# Side-chain swaps in a minibinder against a Planctomycetaceae tail terminator

Target, the tail terminator or possibly one domain of it: MTAILESILTAVQTQIQGLDLTDIPDASVYVQKVPSTRNFHPADFPAILIASGTPKHNPAKGTNLRDQIEYQVGVFIVDADDQDQTLNRDKYLTWYEEIVKSFRTPRLSGVSSVVNSYVAPGAVVDPSWFEAGEYHAGITLWFISWEART

Starting binder, 92 residues: SRRKYRAYVAIMAMAIMFYLSTAMKPEELDHLLDVLAKAKKTGSEKDIEAALKLLKKALKKHGVDVLEEDLRDIVLFLVRNVDAFKRRYGHN

The binder lays helix 1 across the target's strands and neighboring loops. Binder I11, M14, A15 and F18 cover a largely nonpolar surface that includes target P35, G74, F76 and V78, while binder R6 forms a salt bridge with target E134. Helix 4 reaches target R38, V124 and W129.

All structures and binding outcomes here are computed predictions rather than laboratory measurements. Each variant makes one or two swaps in the parent, the best binder so far, and is compared with it.

## 1. V75L

V75L leaves the prediction essentially unchanged and is not kept. Neither valine nor leucine makes a lasting target contact from this helix 4 position, so the extra carbon probably has nothing to engage.

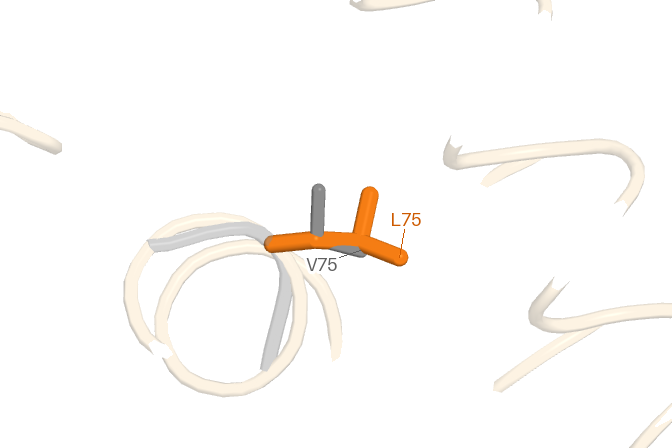
V75L, with the old side chain gray and the new one orange; target residues, blue in these close-ups, are too distant to appear here. These views use one predicted model apiece and draw its polar contacts as dashes; the text counts only contacts that most of the models share.

## 2. A10H

The calculation has no clear preference about A10H, so the parent stands. Both side chains rest against target H136, while binder A15 loses contact with target F76. This helix 1 position appears to have room for a ring, but the ring finds no new partner.

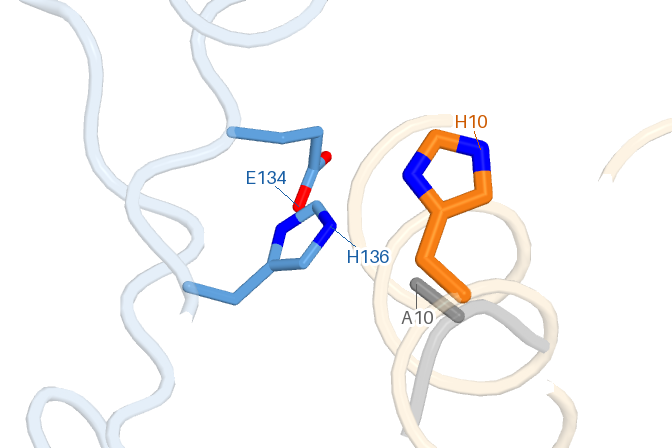
A10H beside target E134 and H136.

## 3. F85G

F85G is disfavored by the calculation. The phenylalanine on helix 4 covers target V124, whereas glycine only grazes target W129. Losing that hydrophobic contact is a likely cost, and glycine's flexibility may also loosen the helix.

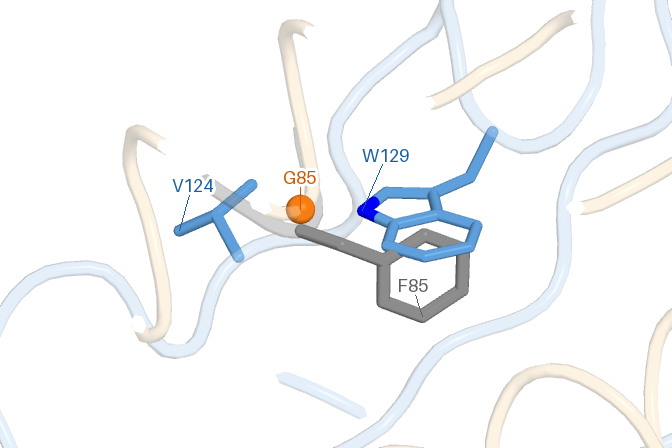
F85G with target V124 and W129.

## 4. F18T and Y19S

Together, F18T and Y19S are strongly disfavored. In the parent, the F18 ring lies across target S52, G53, Q72, V73, G74 and F76, while binder Y19 merely brushes the surface. With two small polar residues in their place, the binder cannot be reliably positioned. The contacts point to F18 as the greater loss, although this variant does not separate the swaps.

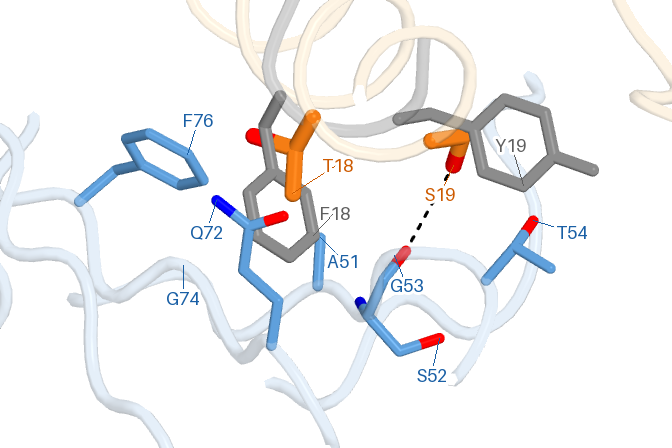
F18T and Y19S near target S52, G53, T54, Q72, G74 and F76.

## 5. Y19N and R88M

The calculation disfavors Y19N combined with R88M. On helix 4, R88 touches target V124 and hydrogen-bonds to target T140 and the G122 backbone. Methionine lies against target G122 and G138 but cannot replace those bonds. Binder N19 has no persistent contact, and binder K4 and A15 lose packing against target phenylalanines. Either swap could be responsible.

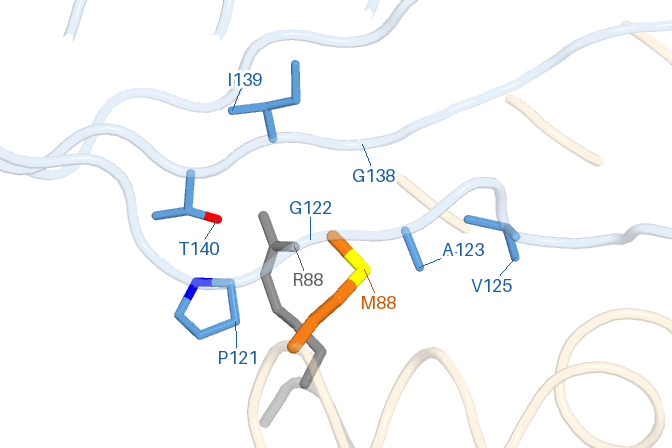
R88M among target G122, A123, G138 and T140.

## 6. M14F

On its own, M14F is disfavored. The helix 1 methionine fits against target F76, H136 and A137. Phenylalanine trades target A137 for W129, and binder A15 loses target F76. A rigid, bulky ring may fit this space less well than a flexible chain, even though both are hydrophobic.

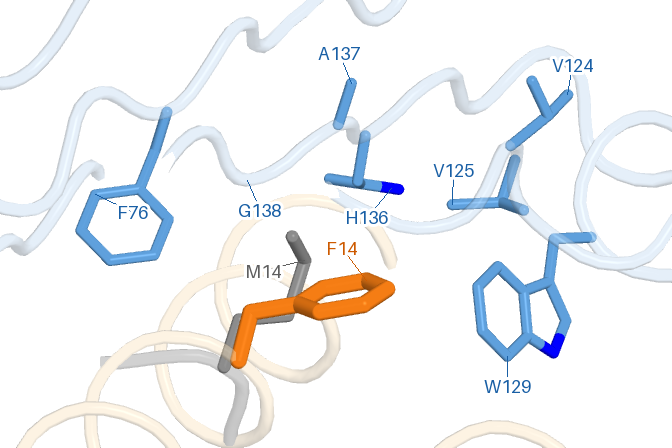
M14F with target F76, W129, H136 and A137.

## 7. A13G and R88E

A13G with R88E is favored by the calculation, and this variant becomes the parent. Glutamate gives up arginine's hydrogen bonds but sits against target G122 and bonds to the backbone of target A123, as suits a carboxylate facing a backbone NH. Binder K4 moves its packing from target F40 to P42, and binder N81 loses its hydrogen bond to target W129.

Binder position 13 has no stable target contact before or after. That makes E88 the more obvious explanation, but an indirect effect of the glycine cannot be excluded.

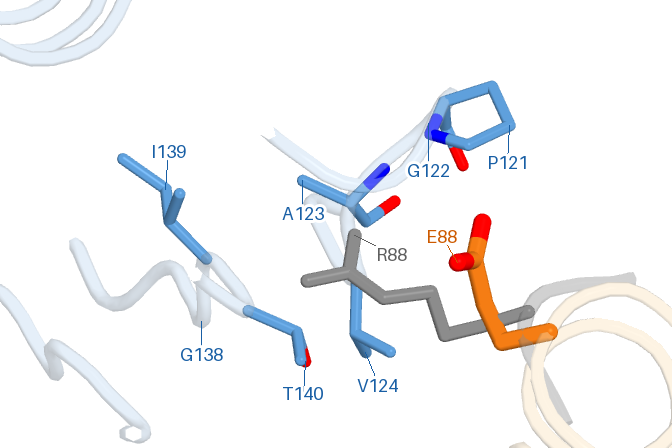
R88E beside target G122, A123, V124 and T140.

## 8. A15Q and A23L

Adding A15Q and A23L gives a result level with the parent, and neither is retained. Binder A15 touches target P35 and F76. Glutamine keeps the proline contact, reaches target L49 and A51, and hydrogen-bonds to target Q32. Binder L23 turns a glancing contact with target T54 into packing. However, the binder shifts and loses contacts elsewhere, which may offset these gains.

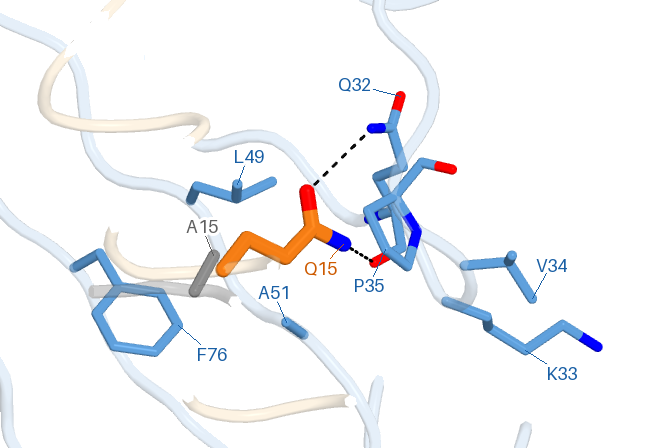
A15Q among target Q32, P35, L49, A51 and F76.

## 9. F18V

F18V is heavily disfavored. The parent's ring spans the target patch around G53 and G74, now also reaching target T140, but valine yields no dependable binding arrangement. Glycines leave backbone exposed for a flat ring to cover, and a short, branched side chain probably cannot do the same.

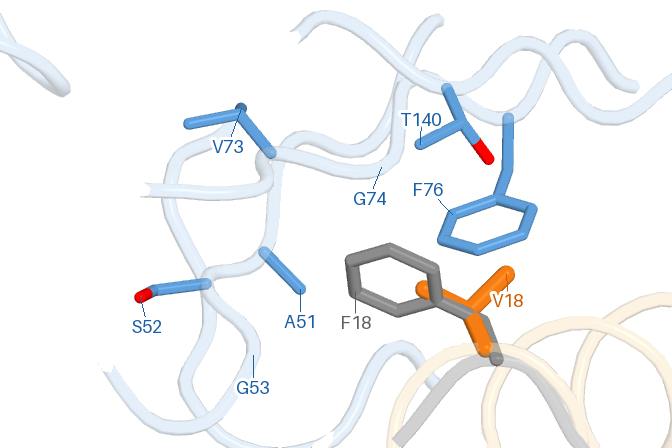
F18V laid onto the parent's pose, with target S52, G53, G74, F76 and T140.

## 10. R6M and F18L

The calculation disfavors R6M with F18L by a wide margin. Methionine removes binder R6's salt bridge to target E134, and leucine keeps only target S52 from the ring's broad footprint. The salt bridge between binder R3 and target D82 also disappears. The result fits a need for the ring, although the lost charge pairs may share the blame.

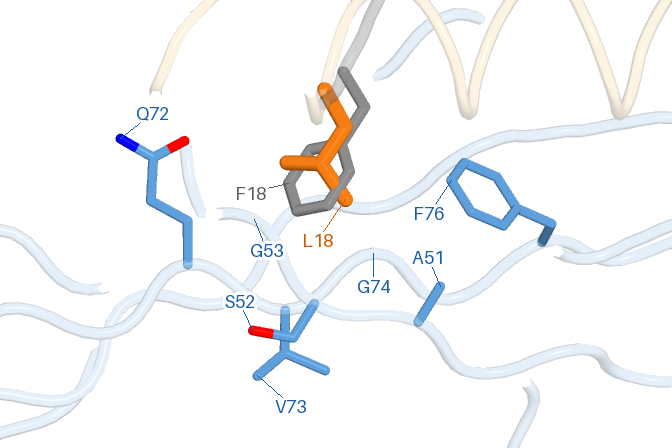
F18L against target S52, G53, Q72, G74 and F76.

## 11. A15L

A15L is disfavored relative to the parent. Leucine keeps target P35 but exchanges target F76 for L49, and the binder shifts, separating its Y8 from target R38 and its I11 from target P35. Variant 8 loses the same contacts without a net penalty, perhaps because glutamine's hydrogen bonds or the accompanying A23L compensate.

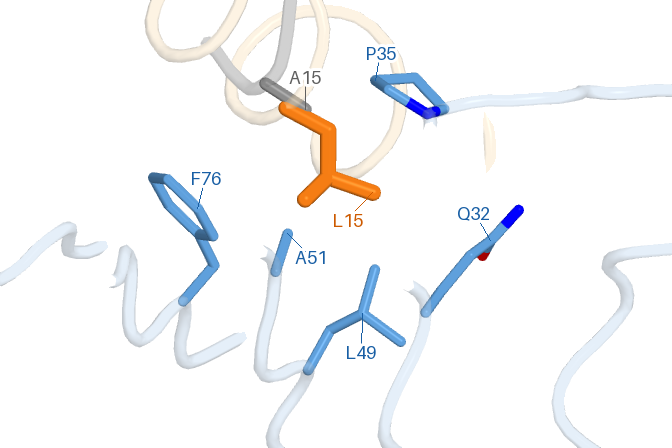
A15L with target P35, L49 and F76.

## 12. M14F and E88Q

Pairing M14F with E88Q is disfavored by the calculation. Binder F14 again reaches target W129, this time giving up target V124 and A137. Neutral Q88 loses the hydrogen bond to target A123 and only skims that loop. Since M14F is already unfavorable alone in variant 6, the cost of E88Q is uncertain.

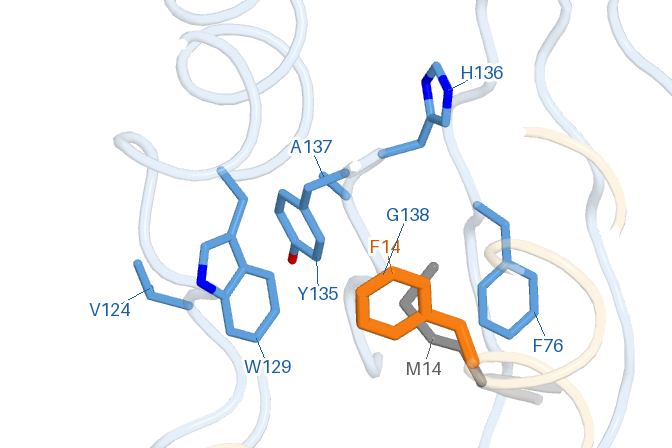
M14F near target F76, V124, W129, H136 and A137.

## 13. F18T

As a single swap, F18T is strongly disfavored. Without the ring's contacts around target G53 and G74, the calculation finds no convincing placement for the binder. This isolates one swap from variant 4: threonine here is damaging even with binder Y19 intact.

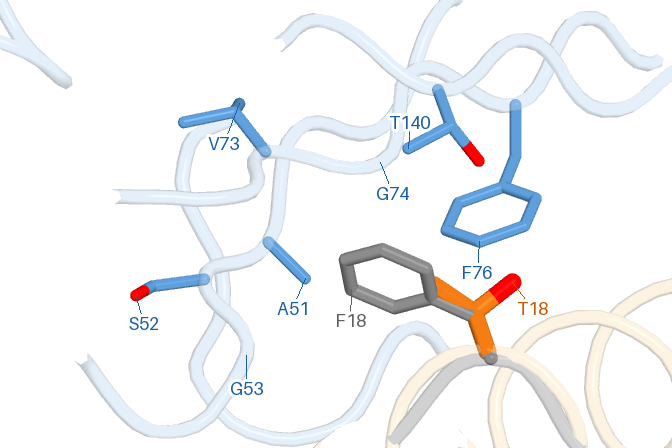
F18T superimposed on the parent's pose, with target S52, G53, G74 and F76.

## 14. M14A and D70W

The combination of M14A and D70W is neither favored nor disfavored, and the parent stays. Alanine keeps only target F76 among methionine's partners. On helix 4, tryptophan replaces a salt bridge to target R38 with packing against target T37. The binder shifts, bringing its Y8 onto target P42 and F45. Gains may balance losses, so M14 seems dispensable, at least in this pairing.

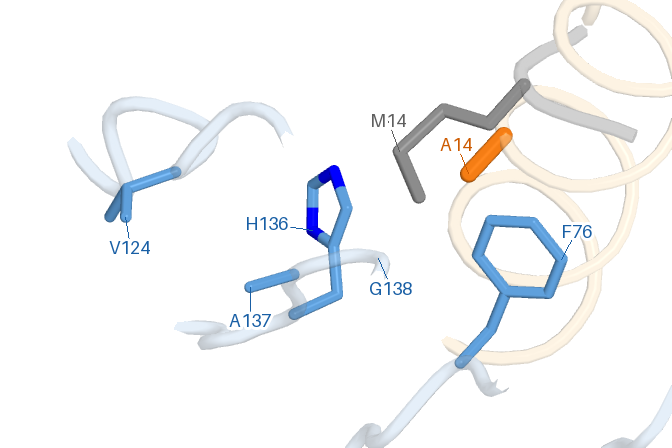
M14A with target F76, V124, H136 and A137.

## 15. Y8F and M14F

Y8F together with M14F is sharply disfavored. Binder F8 keeps target R38 and forms a hydrogen bond through its backbone to target T37. Binder F14 gains target W129 and G138 but loses V124, while binder M12 loses target V34. The penalty exceeds that of M14F alone, which hints at a cost from Y8F, but the parents differ and the contacts do not clearly explain its size.

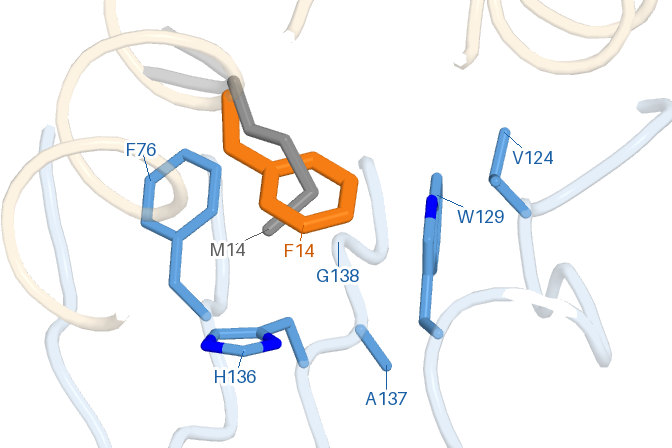
M14F among target F76, W129, H136, A137 and G138.

## 16. V64L

V64L makes no appreciable difference to the calculation and is set aside. In this binder loop, either side chain only grazes target V34, suggesting a peripheral position.

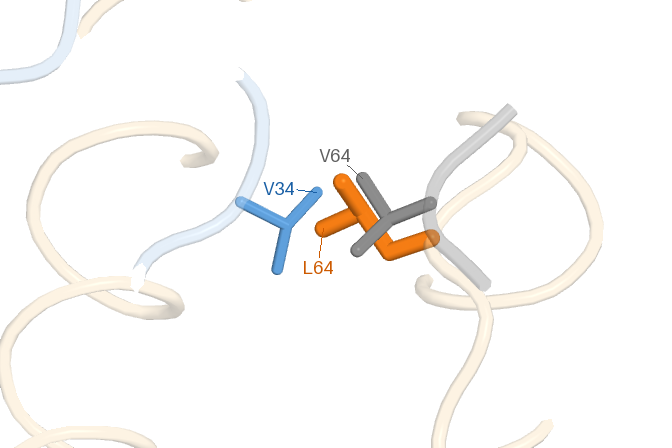
V64L beside target V34.

## 17. Y8K

The calculation favors Y8K, and the swap is kept. Tyrosine rests against target T37 and R38, whereas lysine only lightly touches target T37, F40, H41 and F45. The binder shifts: its K4 gains a salt bridge to target D44, and its I11 leaves target P35 and gains F40 and I48. The benefit plausibly comes from this reseating of helix 1 more than from lysine's own contacts.

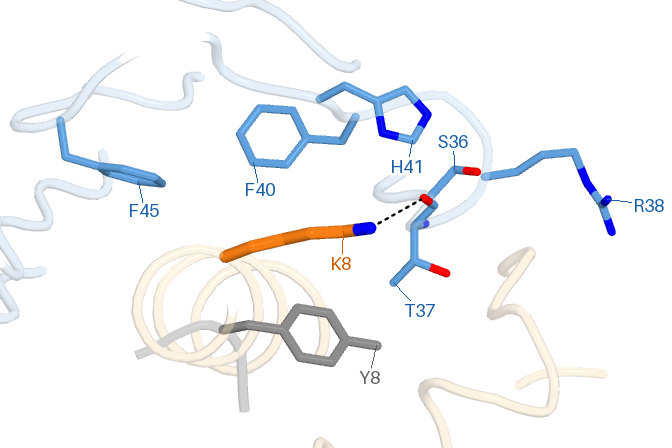
Y8K near target T37, R38, F40, H41 and F45.

## The resulting design

The best design overall carries Y8K, A13G and R88E: SRRKYRAKVAIMGMAIMFYLSTAMKPEELDHLLDVLAKAKKTGSEKDIEAALKLLKKALKKHGVDVLEEDLRDIVLFLVRNVDAFKREYGHN

It is strongly favored over the starting binder, and its interface is predicted with confidence.

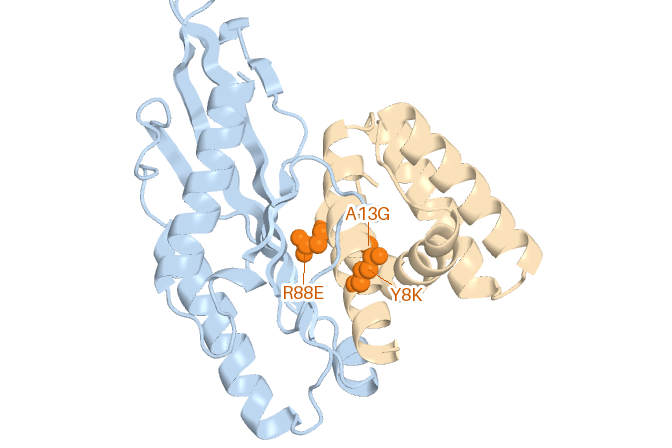
The final complex, with the target pale blue, the binder pale orange, and the Y8K, A13G and R88E swaps as orange spheres.

## What this target wants from a binder

Above all, the predictions favor phenylalanine at binder position 18, covering the target strands around G53, G74 and F76. Every variant with threonine, valine or leucine there fares far worse. The rest of the modelled core is nonpolar: binder A7, I11 and M12 together cover target P35, F40, F45, L49 and V78. The predictions prefer methionine to phenylalanine at binder position 14, and alanine to leucine at 15, so added hydrophobic bulk is best avoided at both.

Around this core, the favored design pairs binder K4 with target D44, binder R6 and R80 with target E134, and binder D65 with target R38. The predictions prefer flexible lysine to tyrosine at binder position 8. On helix 4, they disfavor reducing F85 to glycine and support glutamate at 88 facing the target A123 backbone, although that gain is seen only together with A13G.